Side-chain replacements in a minibinder against a GIY-YIG nuclease family protein

The starting design was a 74-residue minibinder that laid two helices against a GIY-YIG nuclease family protein from Gammaproteobacteria. The structures and effects on binding described here are a prediction model's presumably sensible guesses, and none was measured.

Target sequence: MEELKVKLERATNEKDRALSMAQLTRSGYVYVISNKGSFGENVYKIGMTRRLEPLDRVRELSGASVPFHFDVHALIPSDDAPSLENRLHTKFASKRVNKVNQRREFFKLTIKEIEEALTEFIDTDFNIVSDITSEQYEESLLLEEELTE

Starting design: SEARRAALAADLNDIRAEIEEDTDAIAKINRALREHGGESPEVREALEKQLREVKQEKAANIAEYGETLGKYLQ

The predicted pose of the binder on its target:
Amino acid sequence: MEELKVKLERATNEKDRALSMAQLTRSGYVYVISNKGSFGENVYKIGMTRRLEPLDRVRELSGASVPFHFDVHALIPSDDAPSLENRLHTKFASKRVNKVNQRREFFKLTIKEIEEALTEFIDTDFNIVSDITSEQYEESLLLEEELTE
Amino acid sequence: SEARRAALAADLNDIRAEIEEDTDAIAKINRALREHGGESPEVREALEKQLREVKQEKAANIAEYGETLGKYLQ
């Protein structure tokens, strides 16, 4: 009796651990970012990262060959980040900006459209920011204004 | 055009970072297989499934990197 009970308990715990470990490779963040200086207004990249520090991933997108940094509109934690990303990409497929590389995930969207989609797919509260300016670009505009005053 | 080169450069950075993330995930899964893969068939199968999926994703990203690099160098 005791040996069988321990064996059943171990099997249950092993299944739970297996499910938790499978989750590890899918947990992450979906990000919504823009780069007005490089790609213009109302163009958003929707991607995902498994990194513990998701902003490191966004900084890497802004390498030396890109004239402005990406601005972050949303970072959405998800237990299944690939699935959330795929739902957003599927919903916005007709809005994809297909200039050069059709597999890269830029979309001609408004923040309102993105907010509506996230509300449909996510049960929890999230933040999305519409008034993000390119820090680098806006700082140069502010410096210009100060010099002319 | 300058906009086309900037878009391709951003794509190359993106794909490279995705390959790095895939590589890190593979390492973590292999570590979990070494530490926990002998505990039960269920644990091993779940980890091996995830390993196969991430390896396929990495291979696709490597192929895309090569294609994108070719466009960038044109």

The binder's first helix turned an acidic stripe of Asp14, Glu18, Glu21 and Asp22 toward a basic patch formed by target Lys45, Arg50, Arg51, Arg57 and Arg104. Residues on either side of the binder's turn rested on the target helix bearing Met21 and Thr25, and the second helix ran back to the target loop around Arg104. Each mutant was made from the baseline, meaning the best design up to that point, and compared with it.

E64D shortened a glutamate on the binder's second helix that lay against target Arg103 and Arg104 and formed salt bridges with both. The mutant ranked about level with the start and was set aside. Asp64 kept the bridge to Arg104 and hydrogen-bonded to target Asn101, which may have offset the bridges to Arg104 lost by binder Asp14 and Glu18.

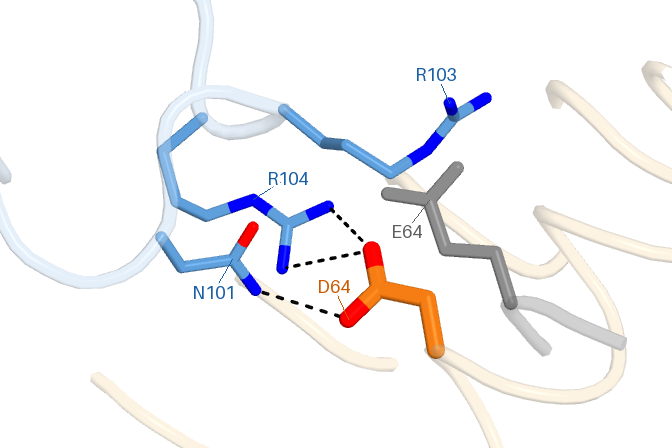
E64D beside target Asn101, Arg103 and Arg104, with the old side chain gray, the new one orange and target residues blue. Only one of the repeated predictions is pictured each time, with dashes for its possible hydrogen bonds; the text counts only contacts that most of the models share.

A17L enlarged a first-helix alanine that touched target Arg57. Predicted affinity rose, and this mutant became the baseline. Leu17 stayed on Arg57 and also reached Glu60 and Leu61 in the same target helix. Charged side chains have hydrocarbon stems, so the leucine probably found a nonpolar surface that alanine was too short to cover.

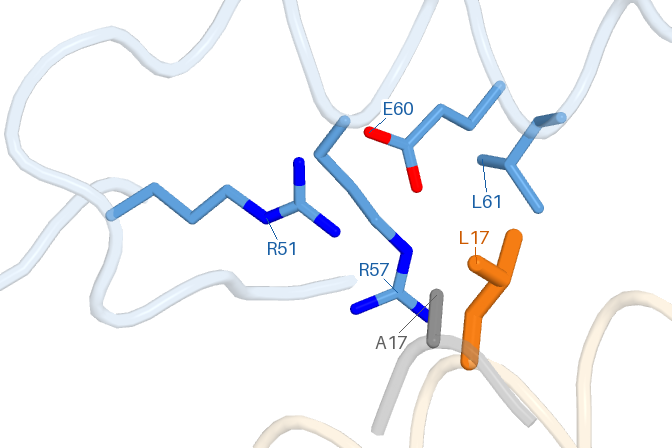
A17L with target Arg51, Arg57, Glu60 and Leu61.

A25Y put an aromatic ring on the first helix where alanine had only grazed target Thr25 and Arg50. The mutant ranked far lower. Tyr25 pressed on both and hydrogen-bonded to the Thr25 backbone, but binder Lys28 and Ala46 lost contact with target Leu24 and Ala22, respectively. The ring likely needed more room than the site offered and disturbed the neighboring packing.

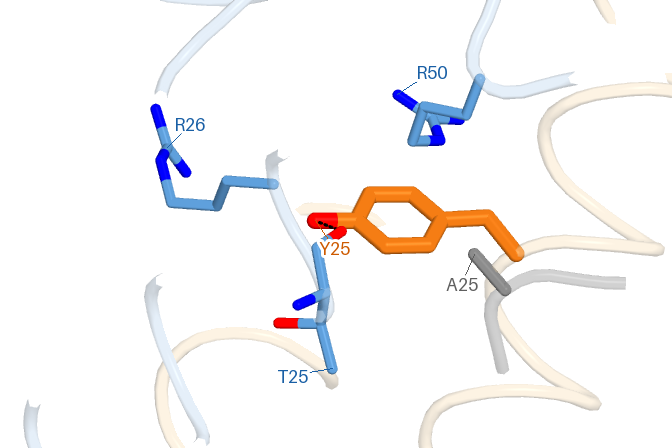
A25Y with target Thr25, Arg26 and Arg50.

E18D trimmed a first-helix glutamate that, in this baseline, had no salt bridge and sat near the like charge of target Glu105. The replacement was computed to be favorable and joined A17L in the baseline. Asp18 remained near Glu105 but paired with target Arg57 and Arg104. The shorter side chain apparently held the same charge in a better place between the arginines.

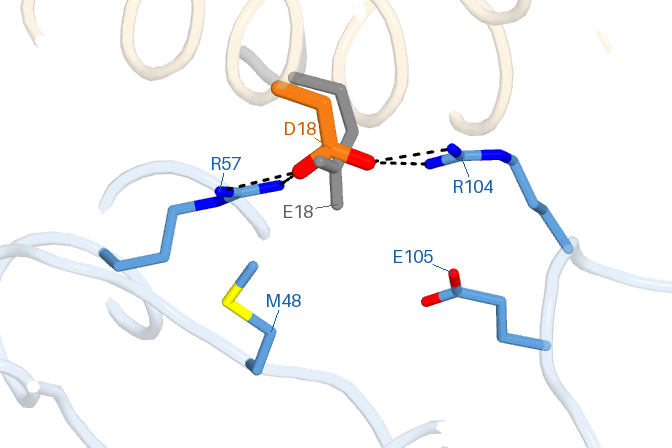
E18D among target Met48, Arg57, Arg104 and Glu105.

A10D added an acid earlier in the first helix, where alanine made only glancing contact with target Ser65, Val66 and Arg103. By the model, this mutant was far less likely to bind. Asp10 hydrogen-bonded to Ser65, while target Arg104 gave up its bridges to binder Asp14 and Asp18 and paired with Asp11. The added charge may have upset that network, or been costly to strip of water at a site with no salt-bridge partner.

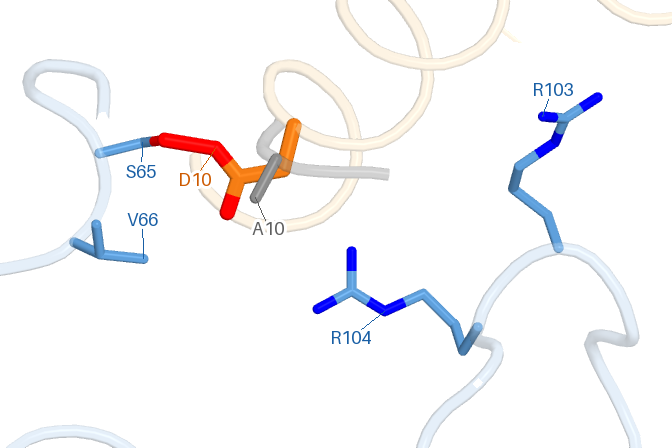
A10D near target Ser65, Val66, Arg103 and Arg104.

D14Q neutralized and lengthened a first-helix aspartate that bridged to target Lys45, Arg57 and Arg104 and leaned on Leu61. Predicted affinity fell sharply. Gln14 still touched Leu61 and made hydrogen bonds to target Tyr31 and Lys45, but a neutral amide was presumably a poor substitute for a carboxylate amid so much positive charge.

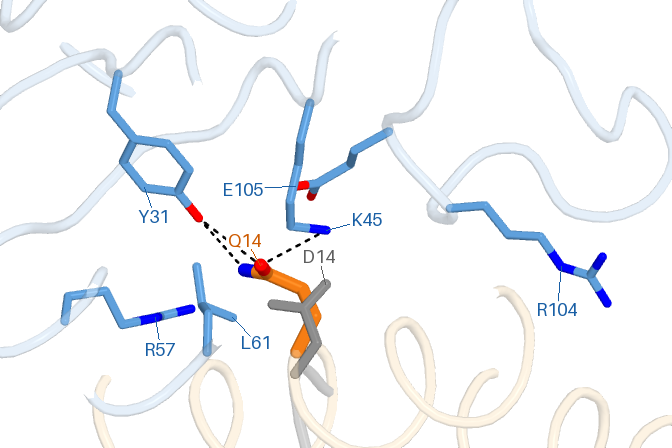
D14Q with target Tyr31, Lys45, Arg57, Leu61 and Arg104.

Q50G removed a second-helix side chain that hydrogen-bonded to target Thr25. The mutant ranked higher, making A17L+E18D+Q50G the baseline. Gly50 itself scarcely met Thr25, but new packing appeared between binder Ala32 and target Leu24, binder Val43 and target Met21, and binder Glu21 and target Arg51. Glycine usually destabilizes a helix, so the gain plausibly came from letting the surrounding surfaces settle closer.

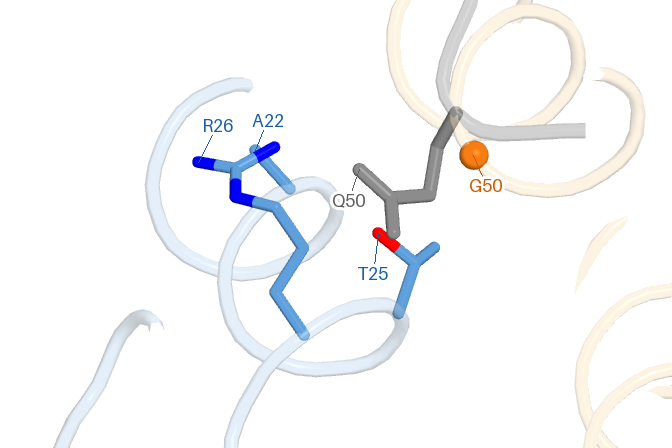
Q50G opposite target Ala22, Thr25 and Arg26.

H36Q replaced a histidine late in the first helix that rested on target Met21. It was predicted to be harmless, though no help, and the baseline stood. Gln36 lay on Met21 too, suggesting that this contact did not require a ring, while binder Ala32 slipped off target Leu24.

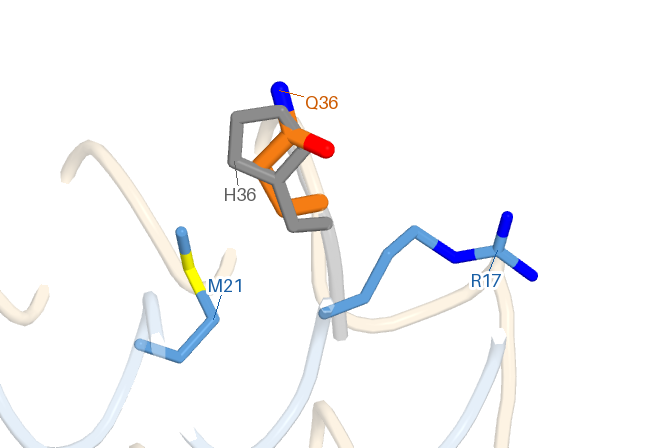
H36Q beside target Arg17 and Met21.

N13K introduced a positive charge at a first-helix asparagine that hydrogen-bonded to the backbone of target Glu60. The ranking hardly moved. Lys13 made the same backbone bond and formed no salt bridge with the glutamate, so its charge seemed to go unused.

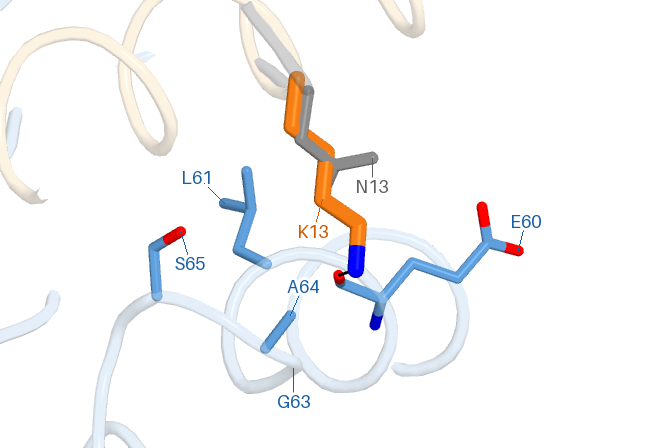
N13K with target Glu60, Leu61, Ala64 and Ser65.

L17A restored the original alanine in place of the binder leucine that covered target Arg57, Glu60 and Leu61. This was predicted to be harmful, and leucine stayed. Ala17 reached only Arg57, and binder Asn13 lost its bond to the Glu60 backbone. The reversal supported the idea that leucine's reach still mattered after the other changes.

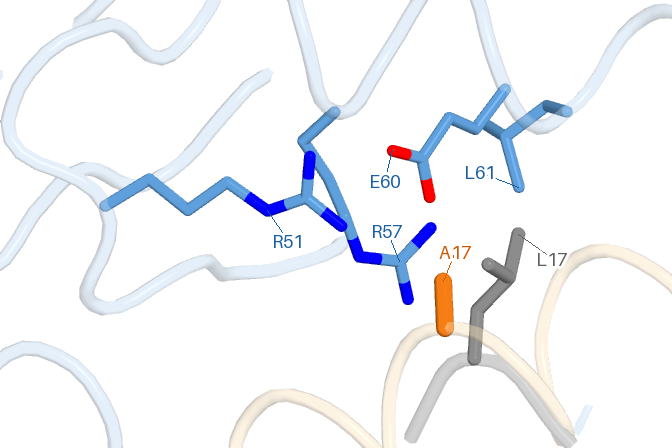
L17A with target Arg51, Arg57, Glu60 and Leu61.

V54W placed tryptophan on the second helix, where valine had lightly brushed target Thr25 and Arg50. The mutant ranked lower. Trp54 lay against both and against target Pro82, and hydrogen-bonded to Thr25, yet binder Lys28 and Ala32 came away from target Leu24. As with Tyr25, a bulky ring seemed to make its own contacts at the expense of the fit nearby.

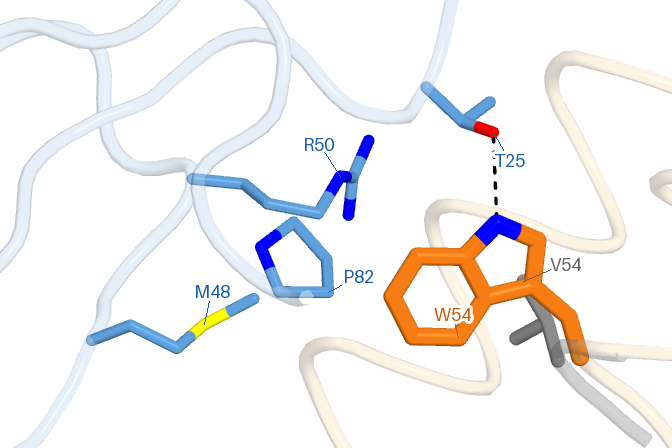
V54W among target Thr25, Met48, Arg50 and Pro82.

H36Y exchanged the binder histidine on target Met21 for a larger ring. Predicted affinity was essentially unchanged. Tyr36 kept that contact and altered nothing elsewhere. With histidine, glutamine and tyrosine faring alike, the position appeared tolerant of different side chains able to reach the methionine.

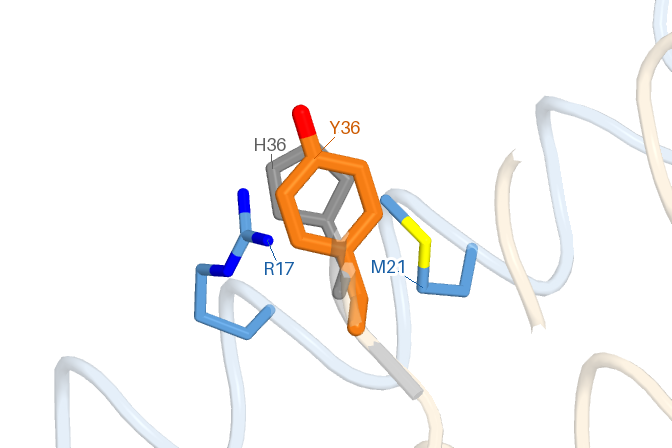
H36Y beside target Arg17 and Met21.

K71A cut back a lysine near the end of the second helix that, in this baseline, only skimmed target Gln102. The effect was computed to be neutral. Ala71 had no lasting contact with the target, and there had probably been little to lose.

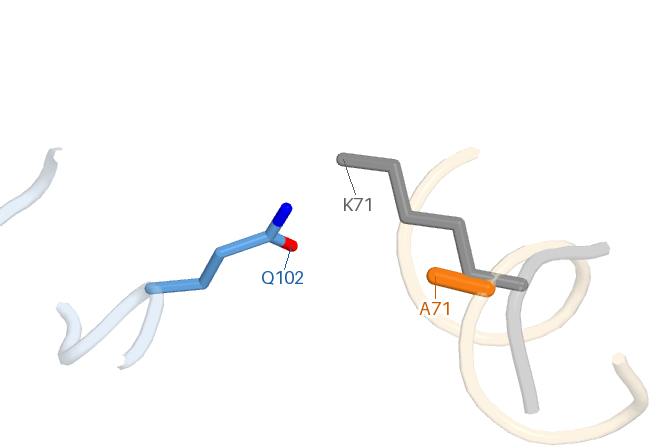
K71A near target Gln102.

I29T made a first-helix isoleucine lying on target Thr25 smaller and more polar. The mutant ranked alongside the baseline and was not kept. Thr29 hardly reached target Leu24 or Thr25, and binder Lys28 and Ala32 left Leu24. New packing by binder Val43 on target Ala18 and binder Val54 on Thr25 may have compensated.

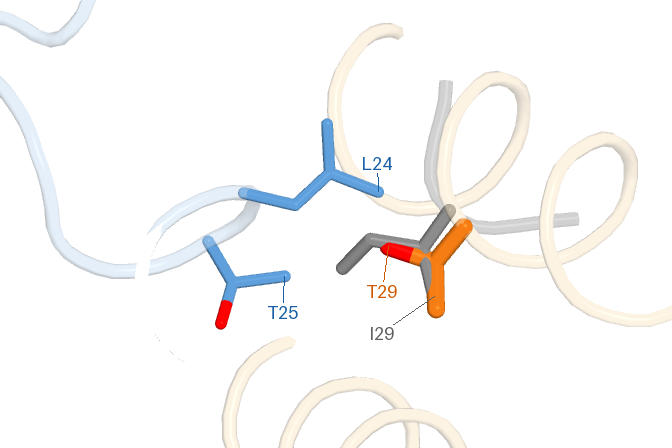
I29T opposite target Leu24 and Thr25.

E64Y put tyrosine in place of the second-helix glutamate, which at this stage lay against target Arg104 in a salt bridge. By the model, binding was about as likely as before. Tyr64 rested on target Asn101 and Arg103 and hydrogen-bonded to the backbone of Arg103 and Arg104, while Arg104 traded binder Asp18 for Asp11 as a partner. This loop seemed to accept more than one arrangement.

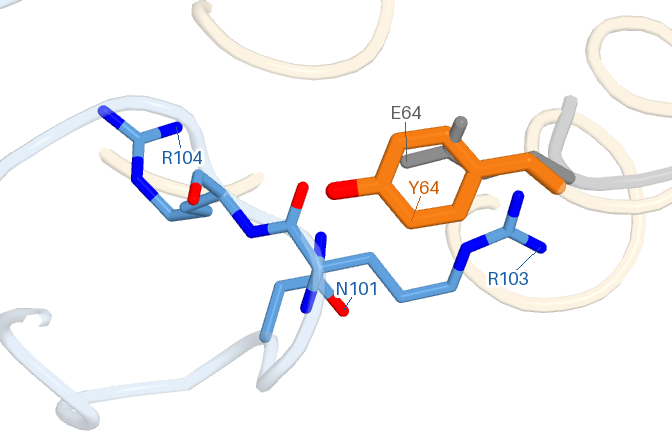
E64Y with target Asn101, Arg103 and Arg104.

D14Y substituted an aromatic residue for the binder aspartate held between target Lys45, Arg57 and Arg104. It was computed to be strongly unfavorable. Tyr14 touched target Leu61, Ala64 and Phe106, but the position's salt bridges were gone, and binder Ile15 and Leu17 lost their packing on Arg104 and Arg57, respectively. Together with D14Q, this suggested a need for a compact, negatively charged side chain.

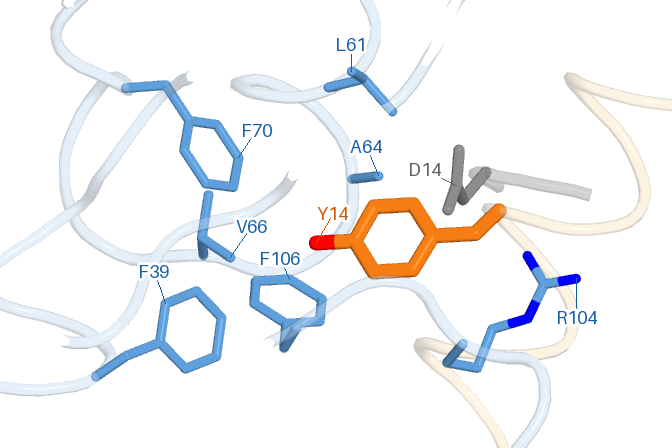
D14Y among target Leu61, Ala64, Arg104 and Phe106.

N13H set histidine where the binder's asparagine bonded to the backbone of target Glu60. Predicted affinity held steady, and the baseline was retained. His13 preserved the bond and added contact with target Ala64, apparently too little to matter.

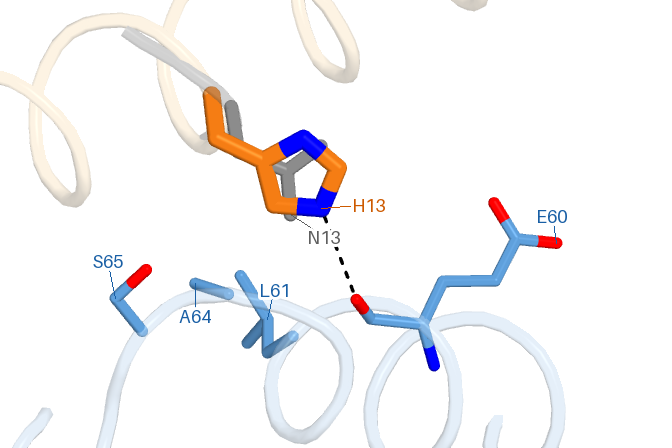
N13H with target Glu60, Leu61, Ala64 and Ser65.

The best design overall was A17L+E18D+Q50G. It ranked far higher than the start, and its interface was predicted with confidence.

Final design: SEARRAALAADLNDIRLDIEEDTDAIAKINRALREHGGESPEVREALEKGLREVKQEKAANIAEYGETLGKYLQ

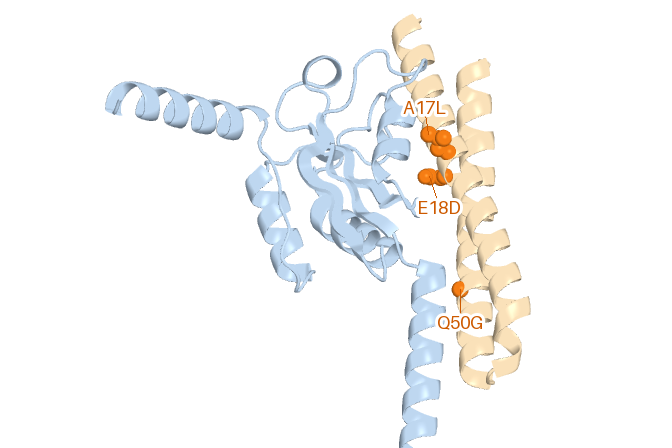
The whole final complex, with the target pale blue, the binder pale orange and the replacements A17L+E18D+Q50G marked by orange spheres.

The predictions favored a binder that presented well-placed acids to the target's basic patch. Binder Asp14, paired with target Lys45, Arg57 and Arg104, was the clearest requirement, and aspartate suited position 18 better than glutamate. Next to them, position 17 did better with a leucine long enough to cover target Arg57, Glu60 and Leu61. Binder Glu21 bridged to target Arg51 and Arg57, and binder Asp22 and Glu57 to target Arg50, although those acids were never varied.

Along the target helix from Met21 to Thr25, the model preferred a close fit, with glycine over glutamine at binder position 50 and the modest Ala25 and Val54 nearby. Binder positions 13, 29, 36, 64 and 71 accepted the alternatives tried without clear gain or loss. The predictions argued against a neutral residue at 14, an aspartate at 10, and large aromatics at 25 or 54, even though each of those side chains made new contacts of its own.